# Side-chain choices in a minibinder against a Skp1-related protein

The starting design was an 86-residue helical minibinder modelled against a Skp1-related protein from Strongyloidea.

Target sequence: MDAESNPTKASAEKRNSEKTYRVQTKDNEICEVPASVLGMSKLITTMLEDLNLQDDDTPIPIPNVNANVFKKVVLWCEKHMYVDDESNLPYILEQWDDEFFNIDHPMLFEIITAANYLDIPTLLDDGCKRVAQKMRGKTPEEIRKMFNIVNDFTPEEEEEIRRENAWCEE

Starting binder sequence: LEELRRRFKRLFGLALSSLEALQRRGNVADIRIVMPIFKEAAELNAEELRLIGIEPEEIPFPEEFDPNKIGEMIRDFREFYERLVQ

This is the structural model for those sequences.
Amino acid sequence: MDAESNPTKASAEKRNSEKTYRVQTKDNEICEVPASVLGMSKLITTMLEDLNLQDDDTPIPIPNVNANVFKKVVLWCEKHMYVDDESNLPYILEQWDDEFFNIDHPMLFEIITAANYLDIPTLLDDGCKRVAQKMRGKTPEEIRKMFNIVNDFTPEEEEEIRRENAWCEE
Amino acid sequence: LEELRRRFKRLFGLALSSLEALQRRGNVADIRIVMPIFKEAAELNAEELRLIGIEPEEIPFPEEFDPNKIGEMIRDFREFYERLVQ
Repeated sequence: MDAESNPTKASAEKRNSEKTYRVQTKDNEICEVPASVLGMSKLITTMLEDLNLQDDDTPIPIPNVNANVFKKVVLWCEKHMYVDDESNLPYILEQWDDEFFNIDHPMLFEIITAANYLDIPTLLDDGCKRVAQKMRGKTPEEIRKMFNIVNDFTPEEEEEIRRENAWCEE
Repeated sequence: LEELRRRFKRLFGLALSSLEALQRRGNVADIRIVMPIFKEAAELNAEELRLIGIEPEEIPFPEEFDPNKIGEMIRDFREFYERLVQ
């Protein structure tokens, strides 16, 4: 009876009642994304309200996110948009999240940066947790390099940070 | 135990210096990324200390990010860090 019961029906109803929107990424790919998935992004929701876009051919521009990163963000959102309603299934999502975040540092930071830009707080929090876990056991130089991926500090700023923390290098 | 505390002090100091540099730039967007990373690293360290029976000192993280209080937040972190490394 579980196949025809509430979880499958609820998910199908959202899919059936929902429109898709075209999103144009930084690298000019067009991604078609369900409205429910985009609803996790406060930025995109605000853009839709401000631009009054309904059934319009005009793609929603996200000029700061490449398609490969955006597709990973969409995949995460599809998996997590109903989590609060189904909090009794945490073990399956933990395993899925472990696989999702089993990625190299540059991609992890691109996802975090995209989550911050798109204003997806739960993805931002989960991604930051994964970065913090990866920092355990790293050298000070490796940690500075990880922060610089995000912040793009000038050489002067990098040297200042290095000097301020040089006493910690022992 | 001492090695865990030493590694945390190094991480905290580097993160704090990064936040201070971003504050001087006025770069709120990057602070929104760095601060949660720092918060989660602190929580992982706290969990490790509790596993060996040590109650960690509470770090003054705000309940929510307030862009109008970034200076106050970072000053509180600097004061906490200076007590930690004594």

All structures and binding outcomes described here were predicted by computation, and none was measured.

Binder helix 1 lay along the target's C-terminal region, including F147, F153 and several acidic residues. Helix 2 crossed the surface running from target T113 to R136, and helix 3 touched target W167. Throughout, residues numbered above 100 belong to the target, and the rest to the binder. Each mutation was made in the best design so far, called the reference, and judged against it.

## L22I

Binder L22, in helix 1, rested against target loop residues N151 and F153. After mutation to isoleucine, predicted binding was tentatively unchanged, and the reference was kept.

I22 only grazed N151. Elsewhere, contacts appeared (K9 with W167, I37 with F109, F38 with F147) and disappeared (L14 with P140, S18 with F153), perhaps offsetting one another.

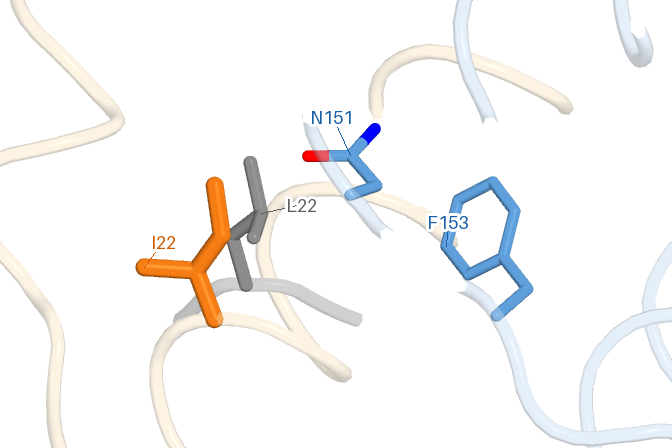
L22I, with the old side chain in gray, the new one in orange, and target N151 and F153 in blue. Throughout, dashed lines are the polar contacts of just the one model drawn; the description keeps to bonds found in a majority of the models.

## I33S

Binder I33, in helix 2, lay against target T113 and N116. Replacing it with serine greatly weakened predicted binding, so isoleucine stayed.

The variant could not be placed reliably on the target. Serine is small and polar, and probably left bare a surface that isoleucine had covered.

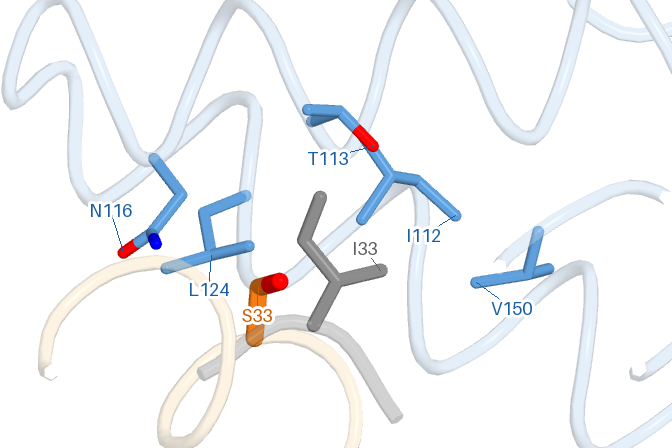
I33S among target I112, T113, N116, L124 and V150.

## A15N

Binder A15, in helix 1, touched the target's F147. In the predictions, asparagine here appeared to be neutral, and it was not carried forward.

N15 had no consistent partner, and the L14–P140 and V34–F147 contacts and the E48–R136 salt bridge were lost. The contacts did not explain why these losses cost so little.

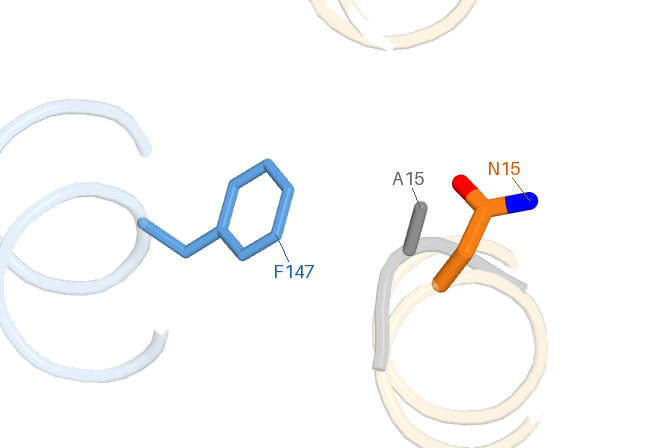
A15N beside target F147.

## L44A

Binder L44, in helix 2, covered target A132, Q133 and R136. The L44A design looked, in the model, like a worse binder than the reference and was set aside.

No dependable pose emerged. Alanine's methyl group was presumably too short to reach the surface that leucine had buried.

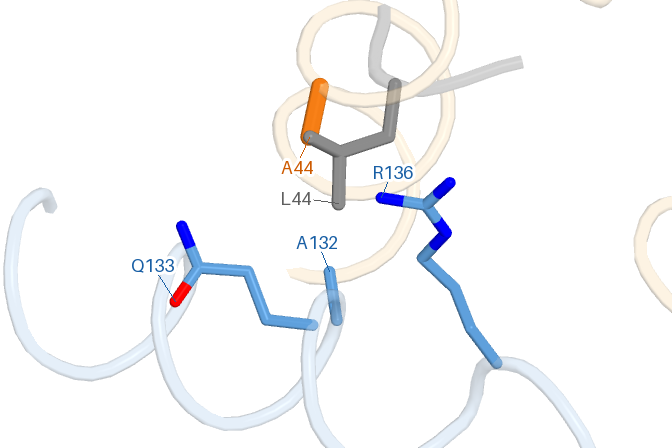
L44A laid onto the reference pose, with target A132, Q133 and R136.

## I37Y

Binder I37, in helix 2, nestled among target C128, V131 and M135. With tyrosine in its place, the prediction was that binding was probably far looser, and the reference stood.

The model did not settle on a bound arrangement. A rigid ring ending in a hydroxyl group may have been too bulky for this nonpolar pocket.

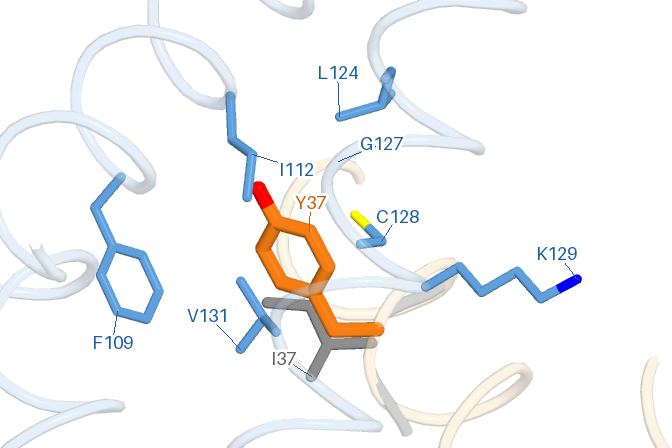
I37Y laid onto the reference pose, with target residues including F109, I112, C128 and V131.

## S18P

Binder S18, in helix 1, touched target F153. Its mutation to proline deserved a look because it did not shift predicted binding, although proline often disrupts helices. The reference was retained.

P18 met F153 and I161, and binder Y81 gained a hydrogen bond to W167, while the L14 backbone lost its bond to N165. The added contacts may have balanced a cost to the helix.

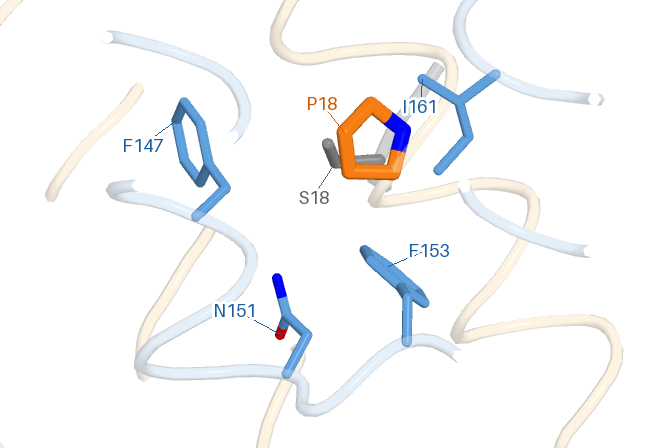
S18P near target F147, N151, F153 and I161.

## E48W

Binder E48, in helix 2, lay against target R136 and formed a salt bridge with it. After mutation to tryptophan, predicted binding was tentatively reduced, so glutamate was kept.

The variant's placement was uncertain. Loss of the charge pair, the bulk of the indole ring, or both could have been responsible.

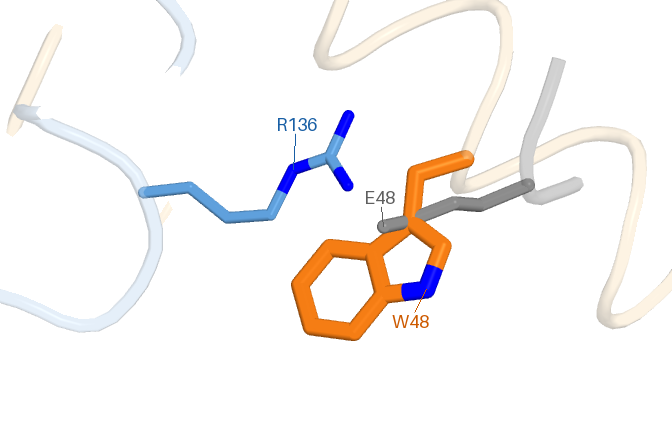
E48W beside target R136.

## I37E

This design put glutamate in place of binder I37, the neighbor of target C128, V131 and M135. The mutation sharply weakened computed binding and was dropped.

There was no trustworthy pose to inspect. Burying a carboxylate strips away its water, and these nonpolar neighbors probably offered nothing in return.

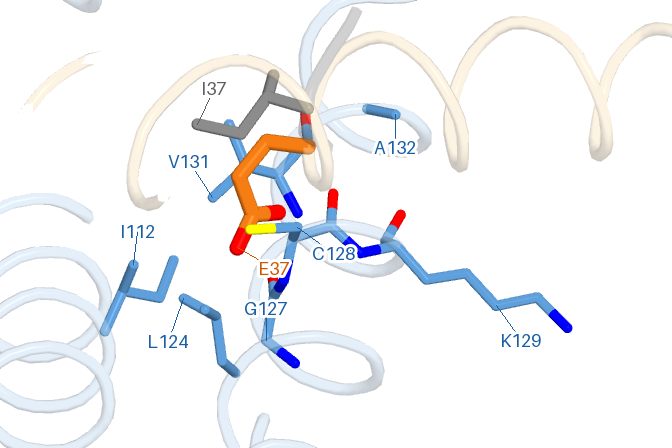
I37E laid onto the reference pose, with target residues including L124, C128, K129 and V131.

## I37M

Methionine next replaced binder I37 in the same pocket of target C128, V131 and M135. In the predictions it appeared to compromise binding, though less than tyrosine or glutamate had, and isoleucine remained.

Again the complex was poorly defined. Methionine is nonpolar but longer and more flexible than isoleucine, so the three substitutions together suggested that the pocket selected for shape as well as hydrophobicity.

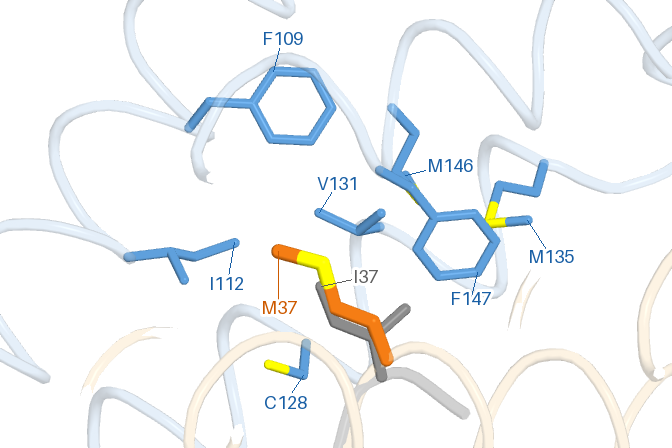
I37M among target residues including F109, C128, V131, M135 and F147.

## S18I

Binder S18, still resting against target F153, was changed to isoleucine. The modelled design looked like a far better binder than the reference and took its place.

I18 reached both F147 and F153. Further contacts formed between binder L11 and target P140, F38 and F147, and A41 and M135. A branched hydrocarbon spanning two aromatic rings likely buried more nonpolar surface than serine could. Proline had not engaged F147, which may explain its lack of effect.

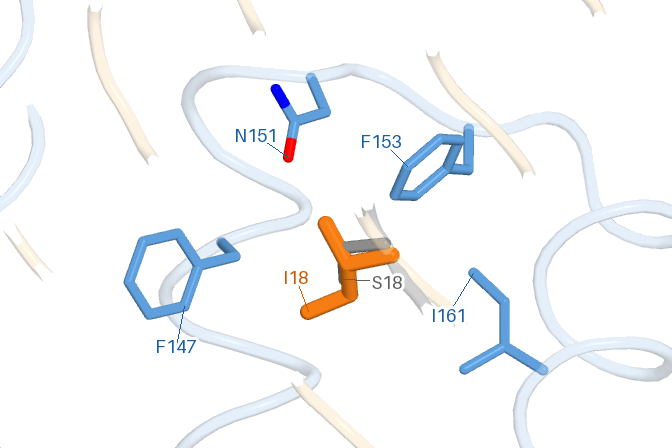
S18I near target F147, N151, F153 and I161.

## A21I

In the S18I reference, binder A21 sat a turn along helix 1 from I18, touching target F153 and I161. Isoleucine here was flagged by the prediction as probably tighter, and the design carrying both mutations became the reference.

I21 kept those neighbors and extended to E157 and E160, plausibly filling space that alanine had left open. Elsewhere, the binder's A29 backbone bonded to N116, R32 paired with D119, and F38 met M135. A hydrogen bond from R7 to the K138 backbone was lost, as were the L11–P140 and L22–F153 contacts.

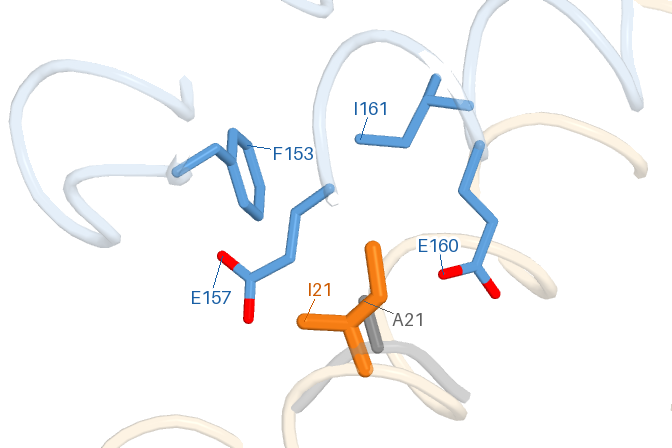
A21I among target F153, E157, E160 and I161.

## P36L

Binder P36, in helix 2, touched target C128. Its mutation to leucine merited attention because it improved predicted binding, and it joined S18I and A21I in the reference.

L36 contacted L124 as well as C128, although the I21–E160 contact and the A29–N116 and D30–N151 hydrogen bonds disappeared. Leucine may have helped by covering more nonpolar surface, by supplying the helix with the backbone NH that proline lacks, or both.

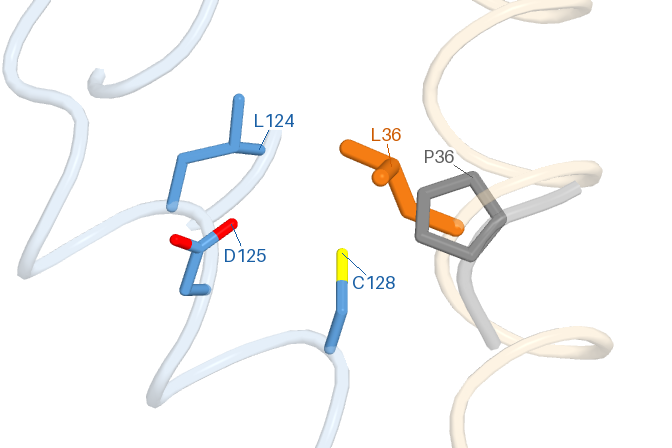
P36L beside target L124, D125 and C128.

## E40A

Binder E40, in helix 2, leaned on target C128 and K129. After truncation to alanine, computed binding seemed unchanged, and the reference kept its glutamate.

A40 still touched K129, and binder R10 gained a hydrogen bond to the C168 backbone. E40 had formed no salt bridge with K129, so its charge may have contributed little.

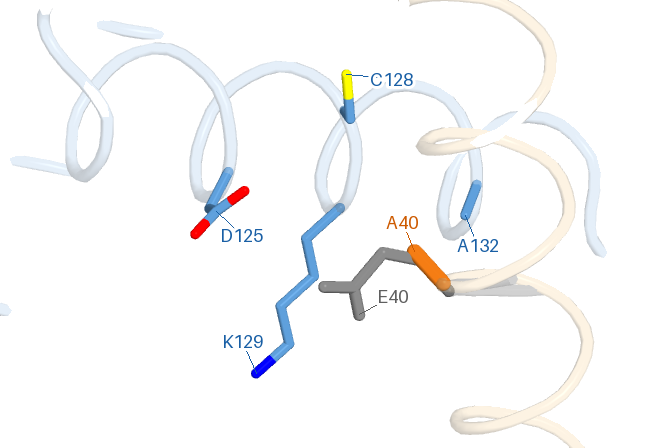
E40A near target D125, C128, K129 and A132.

## E82R

Binder E82, in helix 3, made no persistent contact with the target. Reversing its charge with arginine had no apparent effect on predicted binding, and the mutation was not adopted.

R82 found no partner either, as would be expected of a position outside the interface.

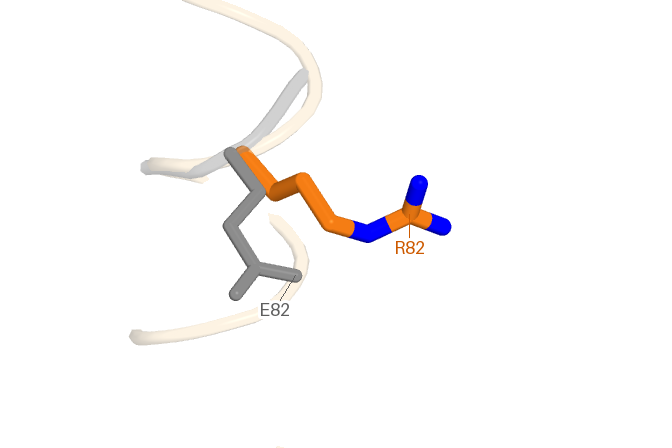
E82R, with no target residue close enough to be drawn.

## V85A

Binder V85, near the end of helix 3, rested on target W167. Alanine appeared to be neutral in the calculations, leaving the reference as it was.

A85 no longer made regular contact with the target, suggesting that this peripheral interaction had added little.

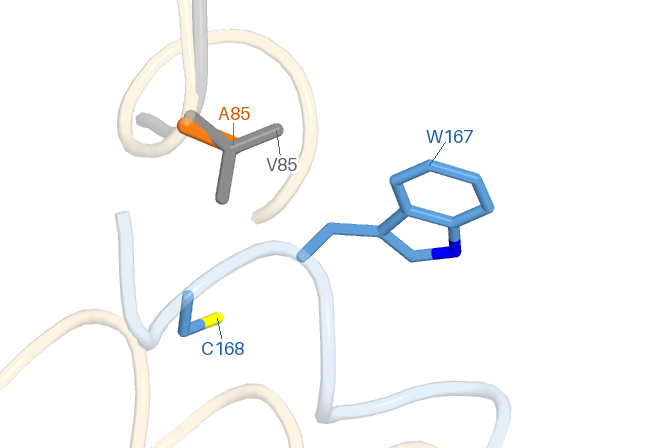
V85A near target W167 and C168.

## The design carrying S18I, A21I and P36L

The best design overall combined S18I, A21I and P36L. It was predicted to bind far better than the starting design, and its interface was modelled with confidence.

Final binder sequence: LEELRRRFKRLFGLALSILEILQRRGNVADIRIVMLIFKEAAELNAEELRLIGIEPEEIPFPEEFDPNKIGEMIRDFREFYERLVQ

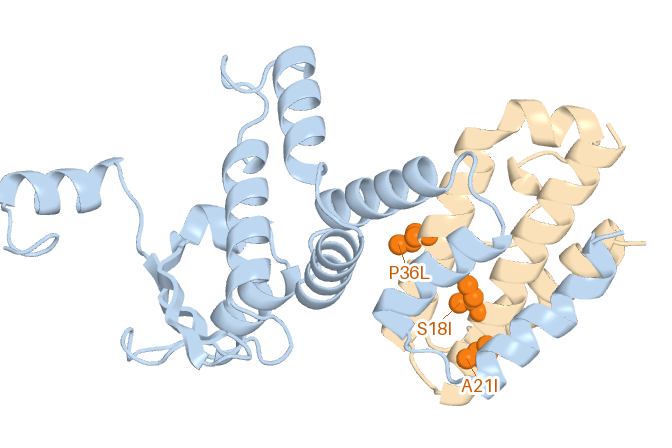
The whole final complex, with the target in pale blue, the binder in pale orange, and the S18I, A21I and P36L side chains as orange spheres.

## What the target wanted from a binder

The predictions favored branched, nonpolar side chains on two patches of the target. On binder helix 1, isoleucines at 18 and 21 covered target F147, F153 and I161, with position 18 giving the largest gain. On helix 2, I33, L36 and I37 covered the surface around target F109, I112, L124, C128 and V131, while L44 extended the interface to A132 and Q133.

Polar contacts bordered these patches. Binder R24 and R25 paired with target E160 and E157, and S17 hydrogen-bonded to E164 and N165, although no mutation tested their importance. Glutamate was favored over tryptophan at 48, even though its salt bridge was absent from the final model. The single substitutions tried at binder positions 15, 22, 40, 82 and 85 made little difference.

The predictions argued against shrinking L44 to alanine and, more strongly, against a small polar residue at 33. Position 37 favored compact isoleucine over every alternative tried: flexible methionine reduced predicted binding, and bulky tyrosine or charged glutamate reduced it far more.